User: What is the target, and where does the binder sit?

Model: The target is part of vertebrate NIPBL, a protein that loads cohesin onto DNA. The binder, a nanobody, is modelled against a helix near the end of this segment, the tail beyond it and a neighbouring loop.

User: Here are the sequences, each numbered sequentially rather than by an antibody scheme.

Target: MNESVDVMDVIAICCPKYKDRPQIERVVQKTSNGFSVQWMAGSYSGSWTEAKRRDGRKLVPWVDTIKESDIIYKKIALTSANKLTNKVVQTLRSLYAAKDGTSS

Starting binder: QLQLVESGGGLVQAGGSMRLSCAASGSIIDPVMGWHRQAPGKQRELVAAIVVDYTFYDDSVKGRFTISRDNTKNTVYLQMNSLKVEDTAVYYCARVTRSVHPIAYWGQGTQVTVSS

Backbone model:
Amino acid sequence: MNESVDVMDVIAICCPKYKDRPQIERVVQKTSNGFSVQWMAGSYSGSWTEAKRRDGRKLVPWVDTIKESDIIYKKIALTSANKLTNKVVQTLRSLYAAKDGTSS
Amino acid sequence: QLQLVESGGGLVQAGGSMRLSCAASGSIIDPVMGWHRQAPGKQRELVAAIVVDYTFYDDSVKGRFTISRDNTKNTVYLQMNSLKVEDTAVYYCARVTRSVHPIAYWGQGTQVTVSS
């Protein structure tokens, strides 16, 4: 998709280490060289929530910086239950497979 | 039996343009269609992909290459502009099923050589 990436968009980046755990993030801020994003925690079949990490004795949002080229899928709509739709799951799995060059 | 046949490769001077075509024996509407390339001594890498209305480009080609498709001809194109010597590679068309268990099908490849 040639659509722009906007703050609060849900996106996927390449490439996950685990088959049932896509890399899903919410865009927090545009930066000069890419985006500041917050990681989300979930699975292809499960609900997605904002991920947190420990910073000393407190839990903070898990924020990171990415380049636009890291994004494999833009503008993901979550259901009211914060899940991926079947169509998004199928498309995302296929995009990851295309990027990785796996199996003929 | 699905087949993918690439064409349009050859020799071109740096700064020039070239269009690759990938003719498929079956529908290209639903799967992820992609172009990959492999330069000598390097791993094959995804250059561009298209599925429905979504497109993806590798950083090295963004702004220079355009993937498109003609669903009535079951053909995917890669328009390559502002070619660089670094774009020299064998270019492969790929079809990846849109599924929870994706399967990739590959063409035989077409050589693109960019001379300085």

How are variants judged?

Model: Each is compared with the baseline, the best binder so far. All structures and binding effects here are predictions, not measurements.

User: Binder Phe56 touches target Ile72, Arg98 meets target Lys87, Gln90 and Thr91, and Val100 touches target Arg93. Does the F56Y, R98L, V100Y variant enhance binding?

Model: No, it reduces predicted binding. No reliable pose emerges. Losing Arg98's hydrogen bond to target Thr91 may matter, but the swaps cannot be separated.

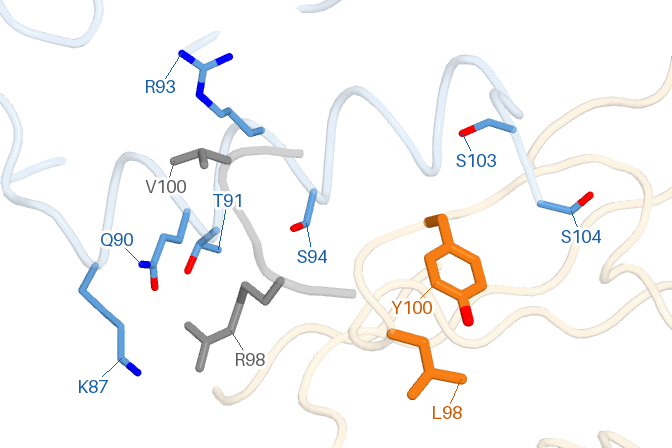
R98L and V100Y overlaid on the baseline pose near target Thr91 and Arg93, with old side chains gray, new ones orange and target residues blue. Each close-up shows one of several predicted models, with close polar atoms joined by dashes; some don't hold up in repeat predictions, and the text doesn't count them.

User: Binder Val52, in CDR2, has no steady contact. Would V52D help or hurt?

Model: Neither, really, in the prediction. Asp52 forms a salt bridge with target Lys87, but binder Lys62 loses one with target Glu68, perhaps cancelling the gain. The baseline stands.

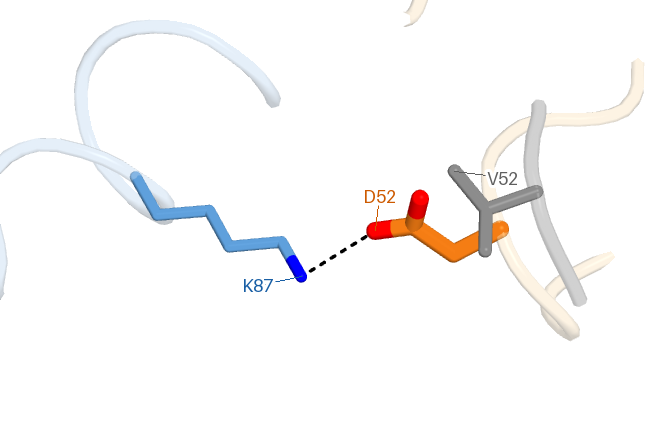
V52D beside target Lys87.

User: In CDR3, Thr97's backbone bonds to target Ser94, Arg98 bonds to target Thr91, and Pro102 rests against target Arg93, Ser94 and Ala97. What verdict would you give T97I, R98Q and P102L?

Model: Unfavourable; computed binding goes down. The binder's placement is uncertain, though losing proline's rigidity could loosen the loop.

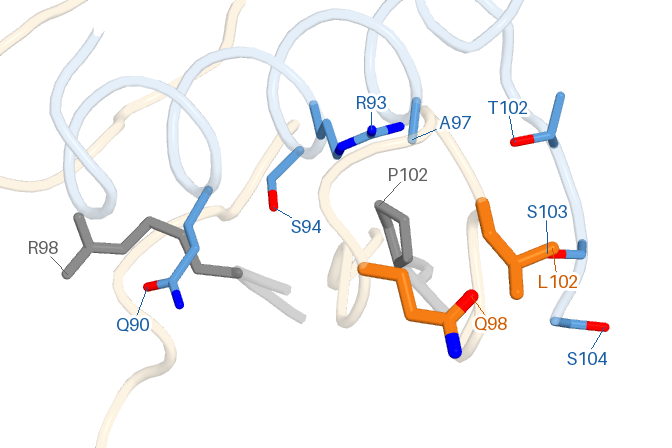
R98Q and P102L overlaid on the baseline pose near target Gln90, Arg93 and Ala97.

User: CDR3's Ala104 shares a backbone hydrogen bond with the target's Ser104. Which direction does affinity move with A104I?

Model: Sharply upward, by prediction, making this the baseline. Ile104 lies against target Gly101 and Ser103, so its larger, branched side chain probably fills space along the tail that alanine cannot reach.

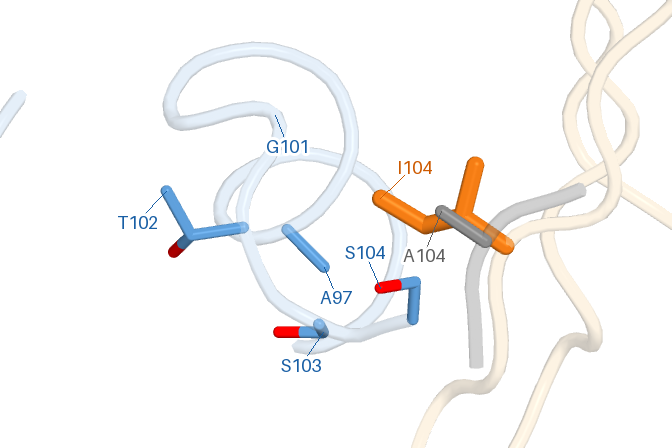
A104I beside target Gly101 and Ser103.

User: Starting from that Ile104, against target Gly101 and Ser103, is the binder improved by I104Y?

Model: It appears not; modelled binding worsens greatly. No dependable pose remains, and the aromatic ring may be too bulky here.

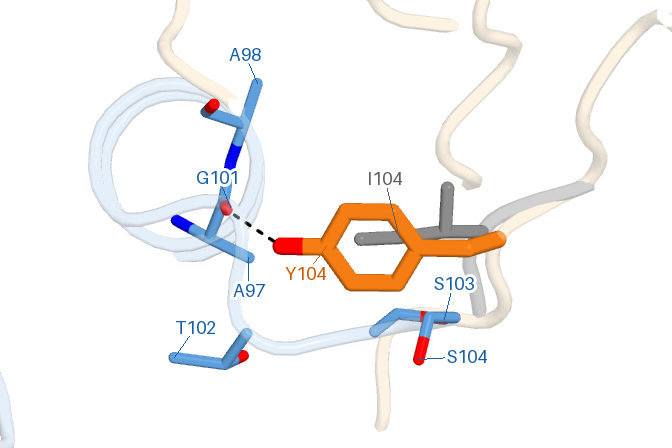
I104Y near target Ala97, Gly101 and Ser103.

User: Binder Val52 still lacks a steady partner. Is V52D predicted to improve on this baseline?

Model: No, roughly equal, so it is not kept. Asp52 again pairs with target Lys87; the cost of drawing both charges out of water may offset their attraction.

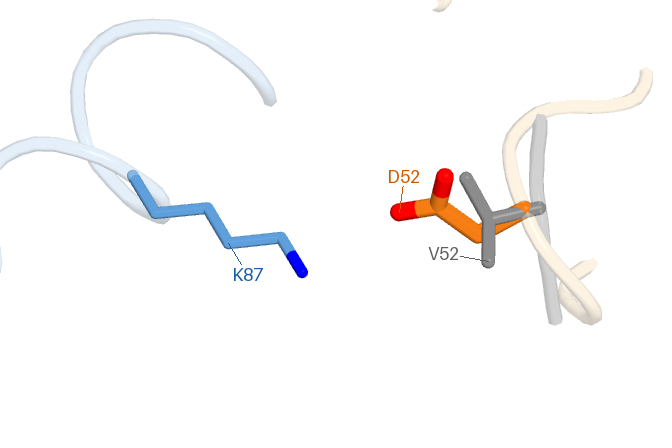
V52D with target Lys87.

User: CDR1's Val32 touches target Ser94 and Leu95, Phe56 touches target Ile72, and Ile104 meets the target's tail. Does the V32L, F56Y, I104V variant enhance binding?

Model: Yes, it enhances predicted binding, and all three carry forward. Leu32 additionally reaches target Ala98, Tyr56 keeps its packing while hydrogen-bonding to target Lys99, and Val104 settles on target Ala97. Extra reach and the new hydroxyl plausibly help, but no swap earns individual credit.

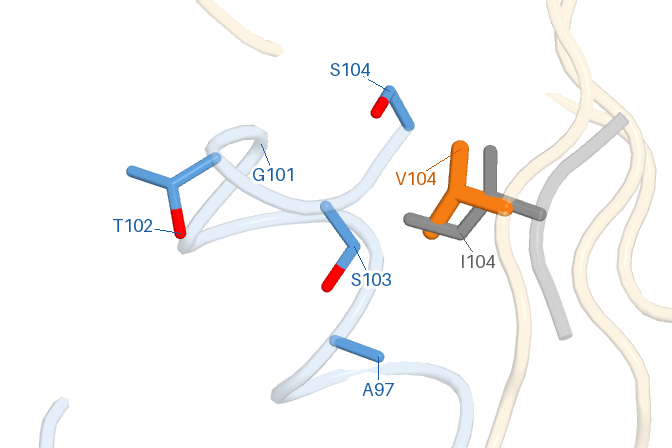
I104V near target Ala97 and Gly101.

User: CDR2's Tyr54 bonds to the backbone of target Ile72 and Lys74 and leans on target Tyr73 and Leu95. Would Y54F help or hurt?

Model: Hurt, badly, in the model. Phe54 retains ring packing but loses both hydrogen bonds. Since only the hydroxyl is removed, that group probably anchors CDR2 to the target loop.

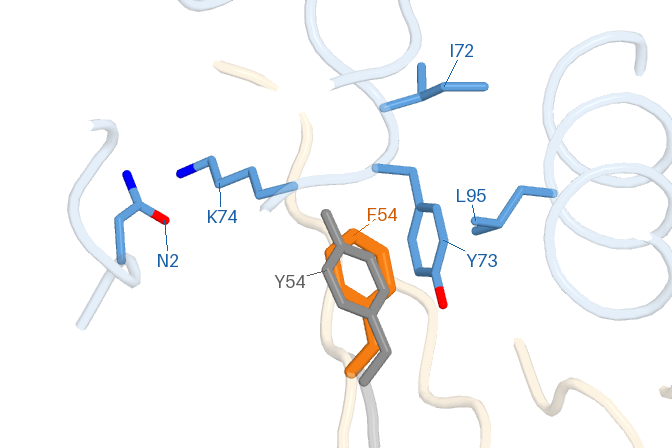
Y54F among target Ile72, Tyr73, Lys74 and Leu95.

User: Binder Thr55 grazes target Met1, Val96 contacts target Ser94 and Ala98, and Pro102 contacts target Arg93 and Ala97. What is your verdict on T55Y, V96L and P102A?

Model: Unfavourable; expected binding drops steeply. Without a trustworthy pose the cause is unclear, although two swaps reshape the surface facing the target helix.

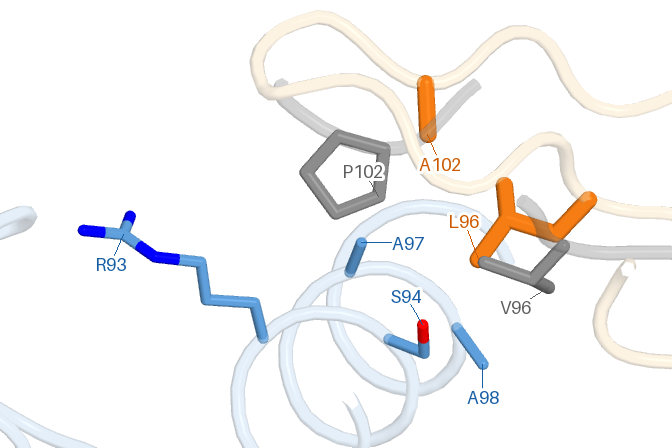
V96L and P102A near target Arg93, Ser94, Ala97 and Ala98.

User: Binder Leu32 and Val104 sit against the target helix, and Tyr54 bonds to the target loop. Where does affinity move with L32T, Y54Q and V104H?

Model: Far downward, as computed. The complex is poorly defined; putting polar side chains at three packing positions may remove too much hydrophobic contact.

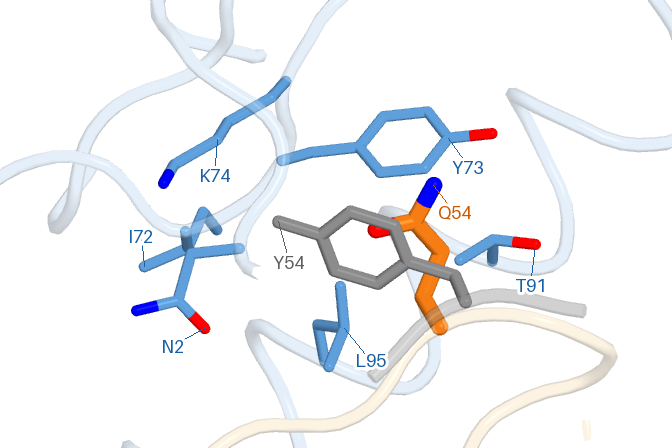
Y54Q near target Ile72, Tyr73 and Leu95.

User: Binder Tyr56 engages target Ile72 and Lys99, while Thr97 and Ser99 brush target Ser94 and Arg93, respectively. Is the binder improved by Y56V, T97S and S99R?

Model: It appears not; predicted binding is much worse. Ser97 gains a backbone bond to target Ser94, but Val56 and Arg99 hardly reach the target, and binder Asp58 loses its salt bridge to target Lys99. Losing both polar links to that lysine may contribute.

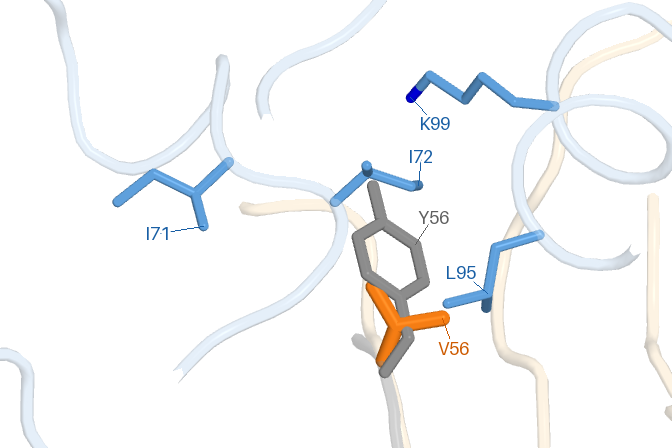
Y56V near target Ile72, Leu95 and Lys99.

User: Binder Val104 rests on target Ala97. Is V104G predicted to be an improvement?

Model: No, a large step backward, with no convincing pose. Glycine removes the side chain and frees the backbone, probably costing both packing and loop order.

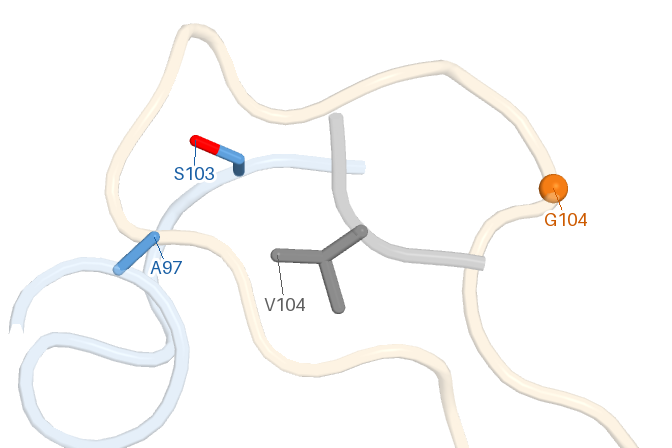
V104G overlaid on the baseline pose near target Ala97 and Ser103.

User: Binder Val51 touches target Thr91 and Leu95, Tyr54 holds the target loop, and Ser99 skims target Arg93. Does the V51S, Y54M, S99D variant enhance binding?

Model: No, it greatly reduces modelled binding. New contacts cannot be assigned, but methionine lacks the hydroxyl that Y54F suggests is important.

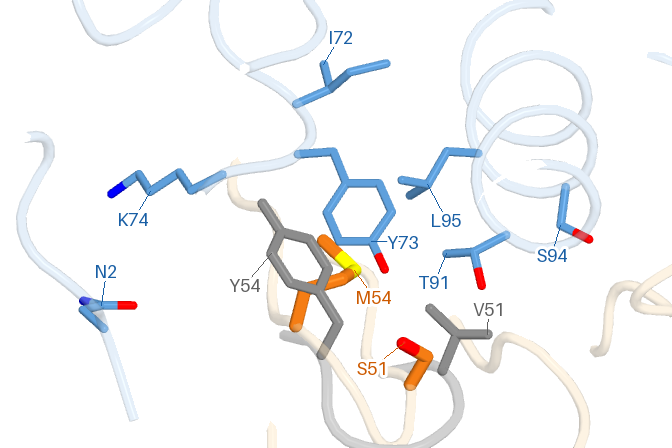
Y54M and V51S near target Ile72, Thr91 and Leu95.

User: Binder Tyr56 lies on target Ile72 and bonds to target Lys99. Would Y56R help or hurt?

Model: Hurt, severely, by prediction. The binder finds no settled position. Arginine gives up the ring and may bring positive charge too near that lysine.

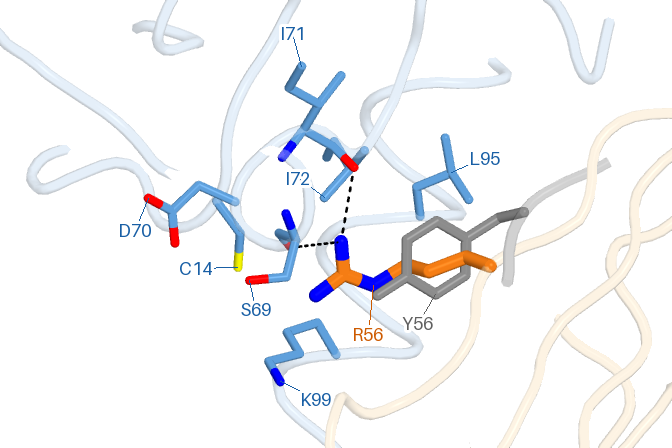
Y56R near target Ile72 and Lys99.

User: Binder Val52 now touches target Lys87, Val100's backbone bonds to target Arg93, and Val104 meets target Ala97. What verdict would you give V52D, V100Y and V104I?

Model: Favourable; computed binding goes up, and this becomes the baseline. Asp52 forms a salt bridge with target Lys87. Tyr100 keeps the backbone bond and spreads across target Tyr44, Val89 and Arg93. Ile104 contacts target Gly101 and Thr102, with a backbone bond to target Ser103. Because V52D alone is neutral on earlier baselines, broader packing seems the likelier explanation, though the contributions are not isolated.

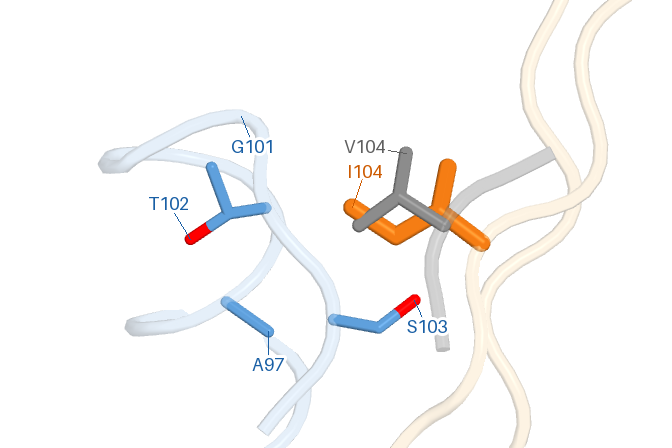
V104I near target Gly101, Thr102 and Ser103.

User: Binder Tyr54 bonds to target Ile72, Ser99 grazes target Gln90 and Arg93, and Tyr100 covers target Tyr44, Val89 and Arg93. Which way does affinity move with Y54F, S99Q and Y100K?

Model: Downward, in the prediction. Phe54 loses the hydrogen bond, Gln99 makes little contact, and Lys100 keeps only the backbone bond. The missing hydroxyl at 54 and ring at 100 may both matter.

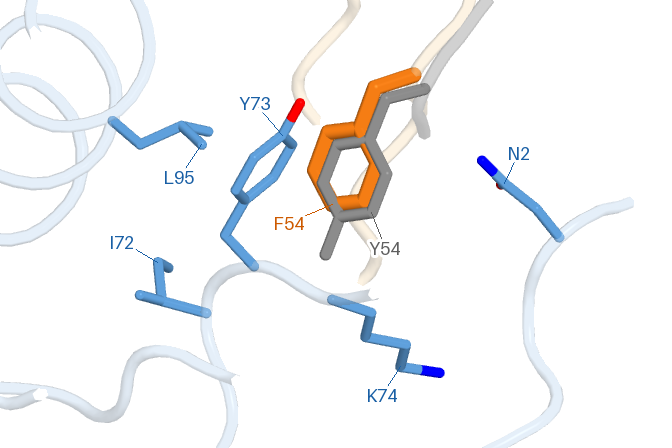
Y54F beside target Ile72, Tyr73 and Leu95.

User: Binder Asp58 pairs with target Lys99, Arg98 contacts target Gln90 and Thr91, and Ile104 lines the target's tail. Is the binder improved by D58N, R98Y and I104D?

Model: It appears not; expected binding worsens sharply. The arrangement is unresolved, but neutralising a salt-bridge partner and charging a hydrophobic position are plausible costs.

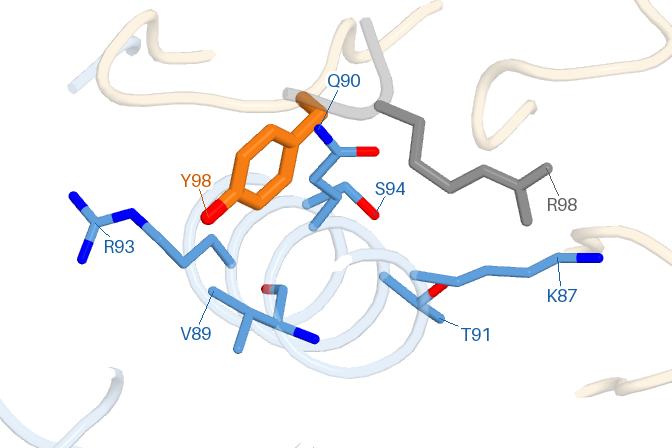
R98Y overlaid on the baseline pose near target Lys87, Gln90 and Thr91.

User: Binder Ile104 contacts target Gly101, Thr102 and Ser103. Is I104H predicted to improve on the baseline?

Model: No, a big step backward. His104 holds no steady contact and the binder shifts, suggesting that a flat, polar ring cannot replace a branched hydrocarbon here.

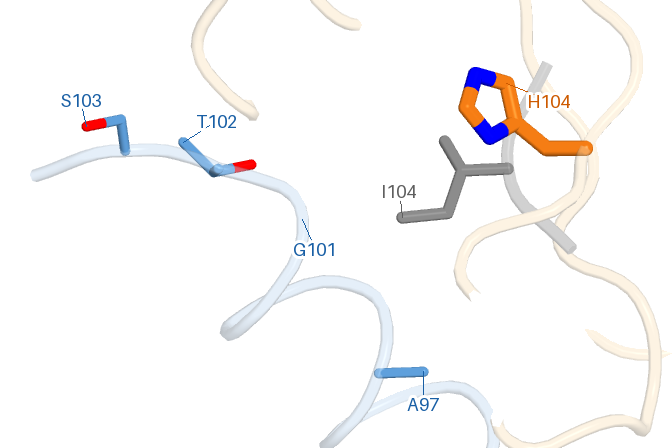
I104H near target Gly101, Thr102 and Ser103.

User: Which design is best overall?

Model: The one carrying V32L, V52D, F56Y, V100Y and A104I relative to the start. Its predicted binding is far better, and its interface is confidently modelled.

Final binder: QLQLVESGGGLVQAGGSMRLSCAASGSIIDPLMGWHRQAPGKQRELVAAIVDDYTYYDDSVKGRFTISRDNTKNTVYLQMNSLKVEDTAVYYCARVTRSYHPIIYWGQGTQVTVSS

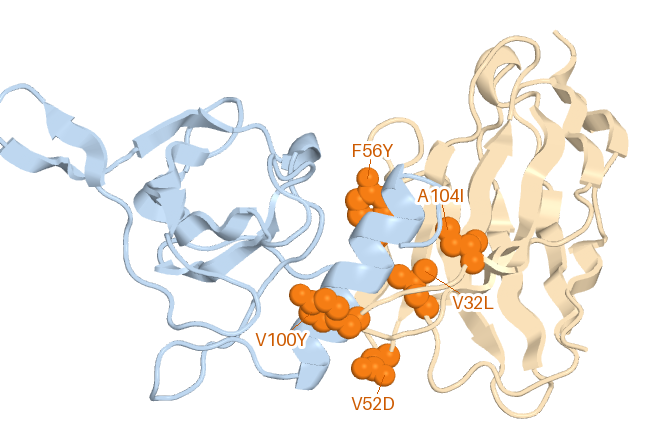
The whole final complex, with the target pale blue, the binder pale orange and side chains that differ from the start as orange spheres.

User: What does this target want from a binder?

Model: The predictions most clearly favour a branched hydrophobic residue at binder position 104, isoleucine or valine, where the target helix meets its tail, and tyrosine at 54, whose hydroxyl bonds to the target loop's backbone. They also favour an aromatic ring at 56 against target Ile72, with binder Tyr56 and Asp58 both engaging target Lys99.

Support for binder Leu32 and Tyr100 along the helix, and for keeping Arg98 and Pro102, comes only from combined swaps. Asp52 shows that an added salt bridge need not improve predicted binding.

The predictions argue against glycine, tyrosine or histidine at 104, arginine at 56, and removing the hydroxyl at 54.